Designing a nanobody against an NTF2 family protein

The target was a nuclear transport factor 2 (NTF2) family protein from Novosphingobium. Its site combined helices, strands and loops, offering both nonpolar and charged side chains.

Target sequence: MIDDETELRQLLEKQRIWECLLRYTRGMDRLDRELTLSAYHDGAMEDHGAVIAPYDQFVDRVLEVHRRDDVATQHYMTNFWCEVDGDAAHAETYMFCYMVKPVAPDICAFGRTVDRLEKRDGRWGIVDRVSIKEGITHFEQVEAGGFFAMKPQSLAQAARDRSDASYRRPVIVARD

Starting nanobody: EVQLVESGGGLVQAGGSLRLSCVASGINISNNYLAWYRQPPGNERDWVATILGGHTFYADSVKGRFTVSRDNAKNTLYLQMNSLEPEDTATYYCWDFFDYIWGQGTLVTVSS

Co-folded model of the target and the binder:
Amino acid sequence: MIDDETELRQLLEKQRIWECLLRYTRGMDRLDRELTLSAYHDGAMEDHGAVIAPYDQFVDRVLEVHRRDDVATQHYMTNFWCEVDGDAAHAETYMFCYMVKPVAPDICAFGRTVDRLEKRDGRWGIVDRVSIKEGITHFEQVEAGGFFAMKPQSLAQAARDRSDASYRRPVIVARD
Amino acid sequence: EVQLVESGGGLVQAGGSLRLSCVASGINISNNYLAWYRQPPGNERDWVATILGGHTFYADSVKGRFTVSRDNAKNTLYLQMNSLEPEDTATYYCWDFFDYIWGQGTLVTVSS
């Protein structure tokens, strides 16, 4: 029988792990190297299939390509399954990534990440990540005609740097 | 060890044809997202063509002149380039999107 204090600790640690994984996806989507790397511990390894590399080398390879080729991504994490045993944890997350490219069809890649995590100095981080590729499809964009019309003062214009509204603290919508 | 090696580049006169090859090793290219890019001298790398499963996509500048194809038995991606123009002069690279791997490139020079 697990008492409430132990169960609440488990929930808290799983939430912390979830937020760790979200730093990776937000970081990738905003081309934010520091945020992306903060999801990992030093010495972590990424197995991405054909590329098996230290976490920072893998992240730098991806960011370099996405920046150079203007690949905009939206990573969606679902079906979080996490097992915590003290300062060790394993997580499986389903993921699909919608990718917008200026001159090629939009694509959606989907699969799973399988992560081994450790808590070090009160902080969860990925130590080993396996990215399992399960599929890819493509989309043709409809011409948006006025879809992105914005008032001059709007914060809704997306940016893939620190000017993006998501970095404003506090984010403030002007009032009249 | 995963490698992509391009070949088949060279000097050709305008209106001519070339076929580029990209041989993959260490991965099976069947059903992968594979592309050709090119980098004109002094310019940025531009997308040329993509093959994804049984679907092909082309930049407007090469539609009707270039054909991308794949031979799974030879683990090879091809780019057939016809009606070449001086503006097609570039180093051509093959790209494996999911593995984030470029080839070394092969130079194509189209003379007037």

Residues are numbered sequentially along each chain, without an antibody numbering scheme. All structures and binding outcomes here were computed, and none was tested experimentally.

On the target, the site included a loop from H48 to V51, helical residues from F58 to D69, a loop from V103 to P105, and strand residues such as M99, I107, K133, I136 and H138. The starting binder met the first loop, the helical region and K133 mainly through CDR3, while CDR2 lay near P105 and H138. Each replacement below was made in the binder, on the best design so far.

Introducing D99I left predicted affinity about unchanged. In CDR3, the aspartate had rested against target A50 and formed a salt bridge with target K133. Isoleucine only grazed A50, and a backbone hydrogen bond from binder Y100 to target R61 also disappeared. The salt bridge therefore seemed dispensable in this setting. The starting design was kept.

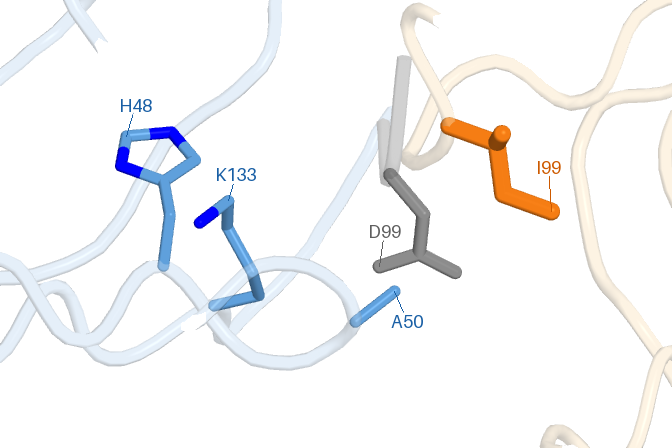
D99I near target H48, A50 and K133, with the old side chain gray, the new one orange and target residues blue. Only one of the repeated predictions is pictured each time, with dashes for its possible hydrogen bonds; a bond that most other predictions lack is treated as absent in the text.

With H55G + F98P + D99Y + Y100S, the modeled complex stayed about as strong as before. The binder's G55 lost target H138, P98 kept only a faint touch on K133, Y99 lay against A50, and S100 made a backbone hydrogen bond to R68. The pose shifted, bringing binder Y33 to target H138 and binder Y37 to target V103, which may have offset the losses. The starting design remained the best so far.

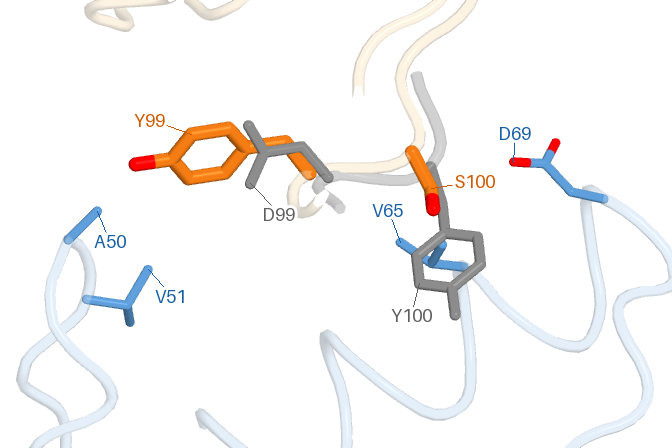
Y100S and D99Y near target A50, V51, V65 and D69, with the old binder laid onto the new pose.

Bearing Y100L, the binder was predicted to bind more strongly. This CDR3 tyrosine had contacted target R61, V62 and V65 and hydrogen-bonded to H66. Leucine kept the backbone bond to R61 and settled against H48 instead. A compact nonpolar side chain may have fitted between the loop and helix more comfortably than a long aromatic one. Y100L was carried forward.

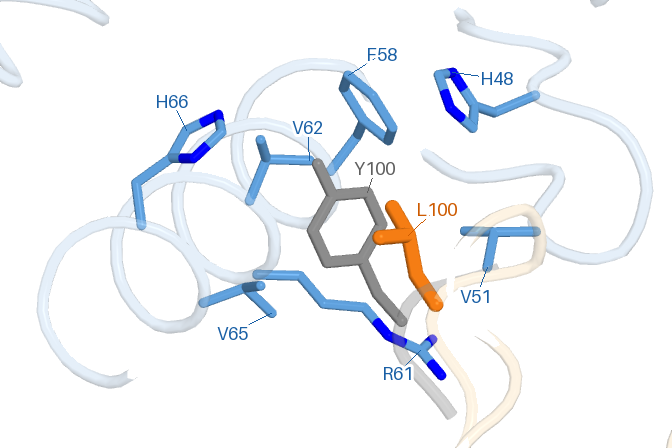
Y100L among target H48, F58, R61, V62, V65 and H66.

Against this new baseline, D99E kept computed affinity about level. Glutamate preserved the A50 contact and K133 salt bridge, and its longer side chain added a hydrogen bond to the target's A50 backbone. Binder L100 also reached target F58. These additions brought no clear benefit, and the replacement was not kept.

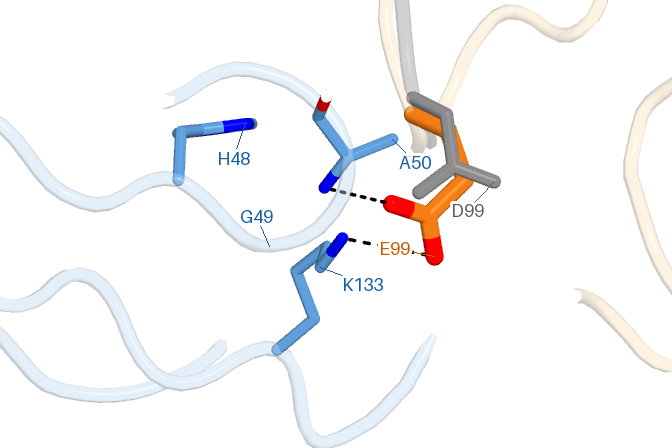
D99E beside target H48, G49, A50 and K133.

Applied together, L52P + F97L + F98L + D99E yielded a tighter binder in the prediction. In CDR2, P52 stayed against target H138 but gave up I136. In CDR3, L97 contacted I136 as well as M99, while L98 still lay against K133 and I136 and moved its backbone hydrogen bond from K133 to H48. E99 again bonded to the A50 backbone. Since D99E alone had been neutral, the gain probably involved the other replacements, though none could be singled out. All four were carried forward.

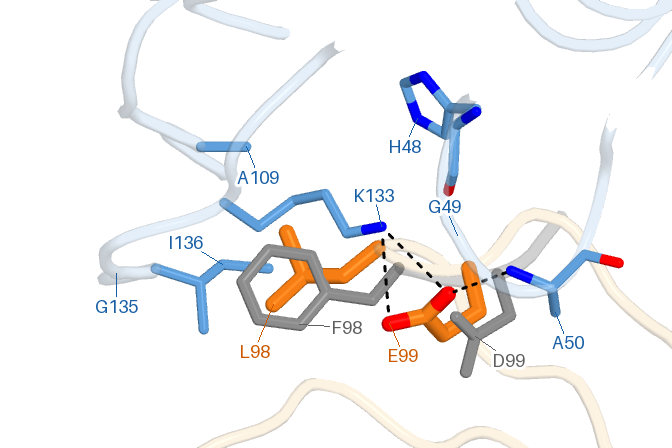
F98L and D99E near target H48, A50, K133 and I136.

Introducing F57W made no appreciable difference to expected binding. Either aromatic side chain at this CDR2 position rested on target P105, so the larger ring apparently had little more to offer. A salt bridge appeared elsewhere, between binder E44 and target R67, without changing the verdict. F57 stayed.

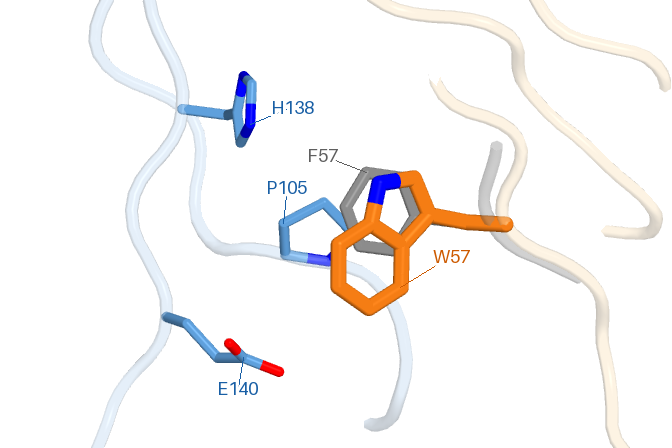
F57W near target P105, H138 and E140.

Owing to L100D, the predicted complex weakened greatly. Leucine had nestled against target H48 and F58, whereas the aspartate variant could not be placed reliably on the target. There were thus no new contacts to interpret, but putting a charge into a largely nonpolar niche would plausibly be costly. L100 was retained.

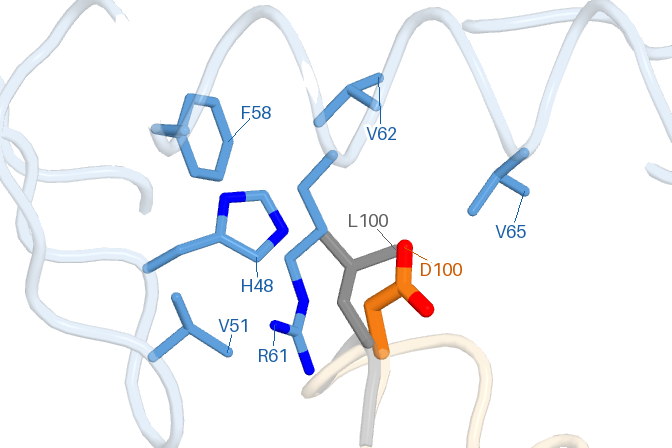
L100D laid onto the earlier design's pose, near target H48, F58, R61 and V62.

Bearing Y58S, the binder was expected to hold the target more tightly. This CDR2 tyrosine had made no lasting target contact, and serine merely brushed target V103. Binder P52, however, gained contact with target P105. The effect may have been indirect, with a smaller side chain letting CDR2 settle against the target loop. Y58S joined the best design so far.

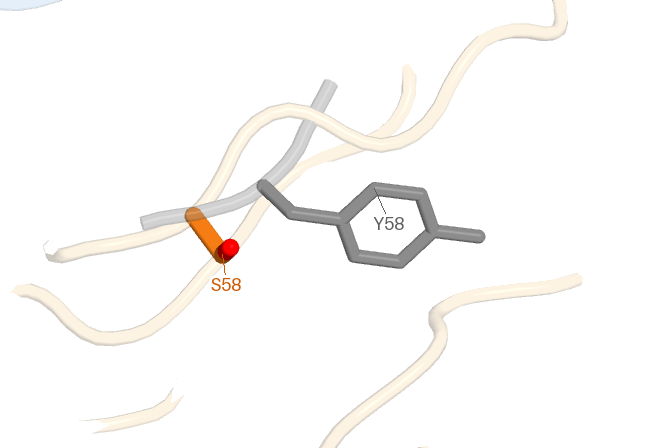
Y58S, with no target residue close enough to be drawn.

Relative to that design, L100Y lowered predicted affinity. Tyrosine regained its hydrogen bond to target H66 and touched H48 and V62, but lacked leucine's side-chain contacts with F58 and R61. Binder W102 also lost target R68. This reversal agreed with the earlier comparison, suggesting that fit mattered more here than an added hydrogen bond. Leucine stayed.

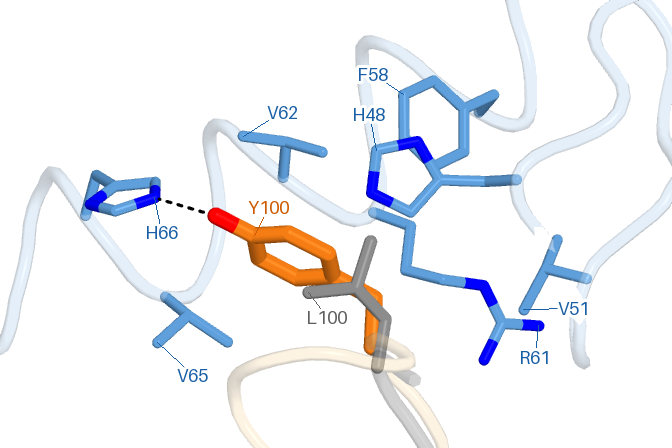
L100Y among target H48, F58, R61, V62 and H66.

E99T yielded a far looser binder in the modeling, with no dependable bound arrangement. Glutamate had linked the target's A50 backbone and K133, which a short, neutral threonine would be unlikely to do. Yet isoleucine had been tolerated here in the starting design, so any reliance on glutamate probably arose with the remodeled CDR3 around it. E99 was kept.

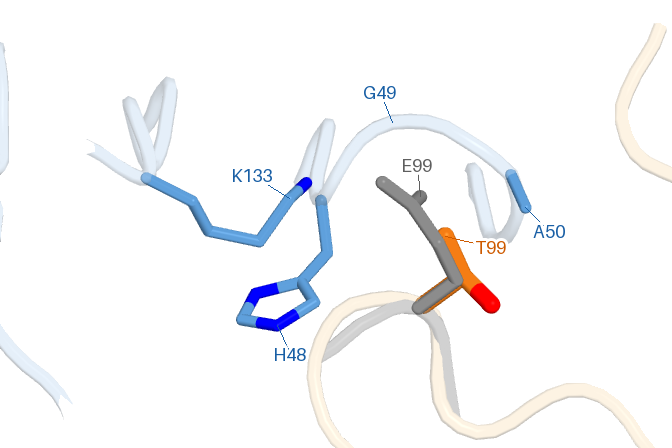
E99T laid onto the earlier design's pose, beside target H48, A50 and K133.

When S58W was introduced, the predicted result was weaker binding. Tryptophan, like serine, only skimmed target V103, but the contact between binder P52 and target P105 vanished. That contact had also been absent with tyrosine, supporting the idea that bulk here hindered the seating of CDR2. S58 remained.

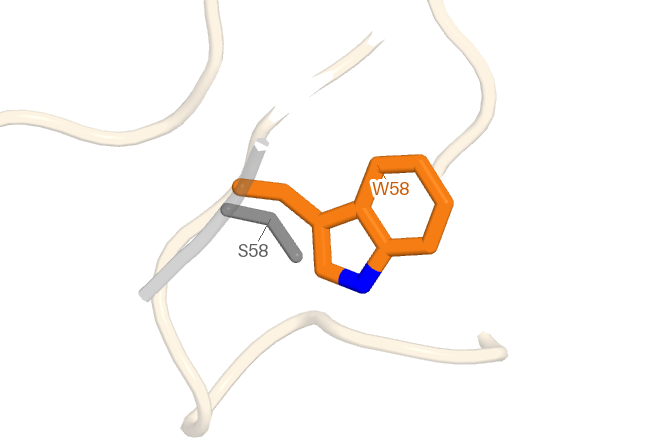
S58W, with no target residue near enough to appear.

With N31D + G53R + S58G + E99D, the modeled complex weakened sharply. In CDR1, D31 lost a faint contact with target I136. In CDR2, R53 gained a hydrogen bond and contact with H138, while G58 still brushed V103. D99 kept the K133 salt bridge but lost the bond to the A50 backbone. These modest changes did not explain so large a drop, and no single replacement could be blamed. The set was discarded.

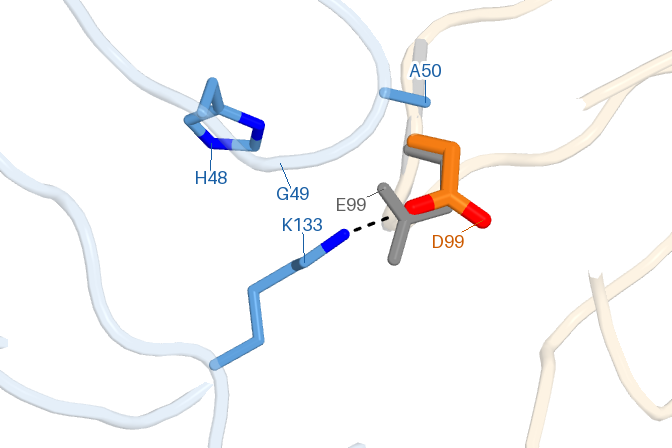
E99D beside target H48, G49, A50 and K133.

Bearing P52D, the binder was predicted to bind far less strongly. Proline had fitted against target P105 and H138, whereas aspartate offered only a hydrogen bond to H138. That bond probably could not repay the lost nonpolar contact and the cost of partly burying a charge. P52 was retained.

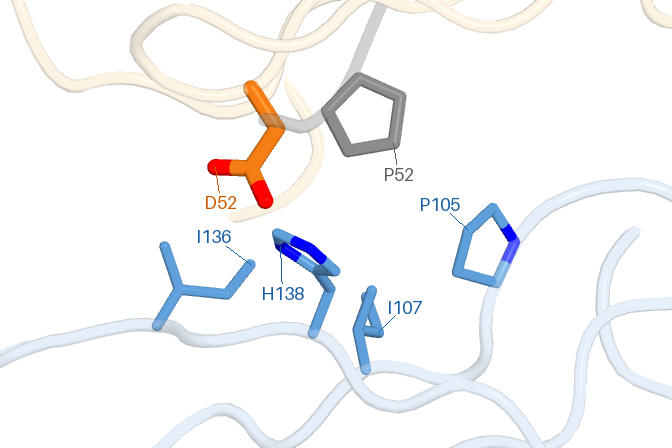
P52D near target P105, I107, I136 and H138.

Compared with the best design so far, L98W reduced computed affinity. Tryptophan kept the backbone bond to target H48 and spread over H48, A109, S131, I132 and K133, but left I136. Binder N32 gained a hydrogen bond to K133, while binder E99 lost its salt bridge to that lysine. The large ring may have disrupted the arrangement around K133, outweighing its broader contact. L98 stayed.

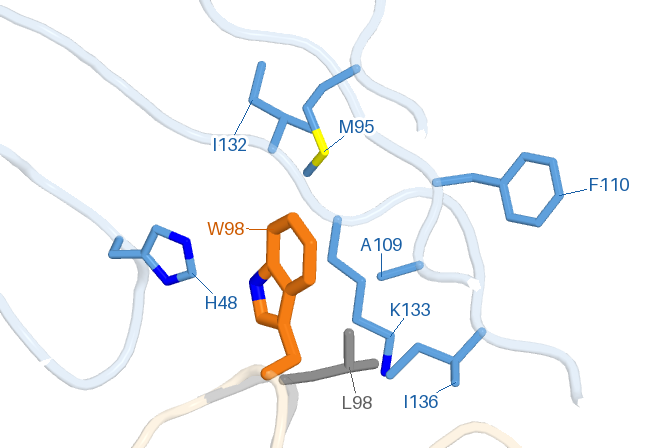
L98W among target H48, A109, I132, K133 and I136.

Y33D + P52V + F57L + L97Y produced a much looser predicted binder. The binder's D33 remained against target I107 and I136, V52 added I107, and L57 traded A104 for V103. Y97 lost M99 and scarcely reached K101, and binder W102 lost target R68. A carboxylate against two isoleucines was a plausible liability, as was the loss of M99, but neither was isolated. None of these replacements was kept.

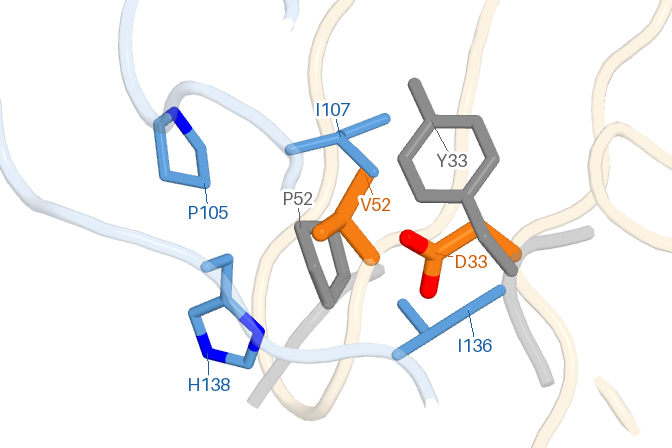
P52V and Y33D near target P105, I107, I136 and H138.

Introducing N32L greatly decreased predicted affinity. This CDR1 asparagine had only grazed target I136, and leucine made no persistent contact. Elsewhere, binder Y37 lost its hydrogen bond to target D69, binder F57 lost target A104, and binder R45 approached the like-charged target R68, although some nonpolar contacts were gained. The local contacts did not account for the drop; asparagine may have supported the loop's shape. N32 was retained.

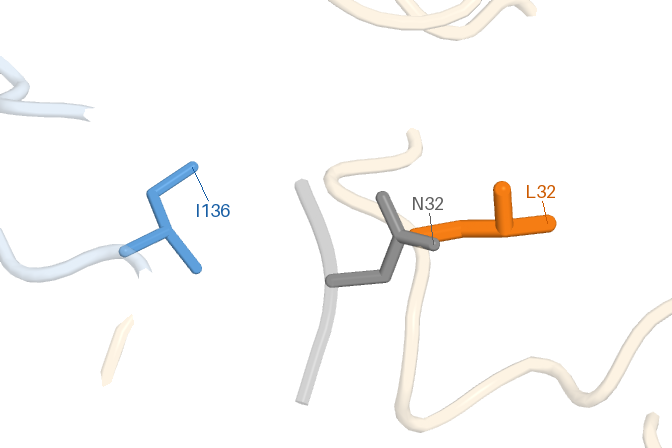
N32L near target I136.

Owing to P52G + L97F + L98Q + E99W, the complex was expected to weaken severely. The binder's G52 lost target P105 and hardly reached H138, F97 moved from M99 to K101 and I107, and Q98 lost I136 and the backbone bond to H48. W99 lay against G49, A50 and K133 without glutamate's polar bonds. Binder Y33 gained contacts with target T137 and H138, but binder L100 lost target F58. With so much disturbed, the cause could not be assigned, and the set was dropped.

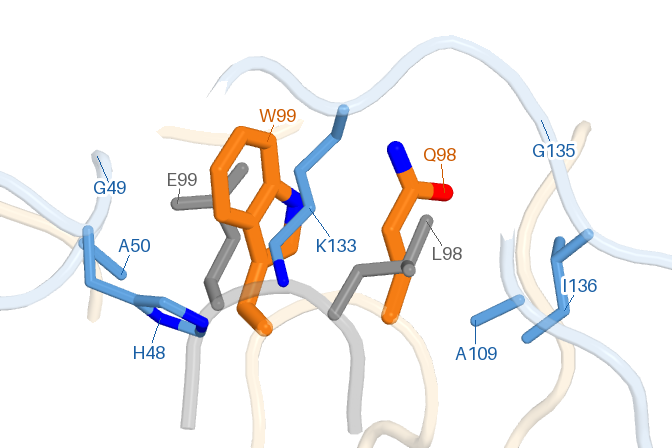
E99W and L98Q near target H48, G49, A50, K133 and I136.

The best design overall carried L52P + Y58S + F97L + F98L + D99E + Y100L. It was predicted to bind far better than the starting nanobody, and its interface was modeled with confidence.

Final sequence: EVQLVESGGGLVQAGGSLRLSCVASGINISNNYLAWYRQPPGNERDWVATIPGGHTFSADSVKGRFTVSRDNAKNTLYLQMNSLEPEDTATYYCWDLLELIWGQGTLVTVSS

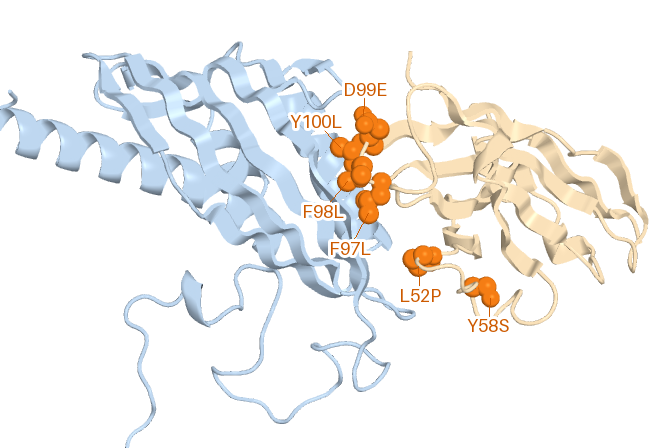
The whole final complex, with the target pale blue, the binder pale orange and side chains that differ from the start as orange spheres.

For this target, the predictions favored a CDR3 of moderately sized nonpolar side chains around one acidic residue. Binder L100 fitted against target H48, F58 and R61, L98 against K133 and I136, and L97 against M99, although L97 was only ever varied alongside other positions. In this setting, binder E99 was favored for linking the target's A50 backbone and K133. In CDR2, the predictions favored proline at 52 against target P105 and H138, an aromatic at 57, and a small serine at 58. In CDR1, N32 was best left in place, and Y33 covered target I107 and I136. Binder Y37, W47, W95 and W102 completed the interface without being varied.

The predictions argued against aspartate at binder positions 52 and 100, tyrosine at 100, tryptophan at 98, large aromatics at 58, threonine at 99 and leucine at 32. Extra hydrogen bonds or broader contact did not reliably improve predicted binding, and side chains that fitted without disturbing their neighbors generally fared better.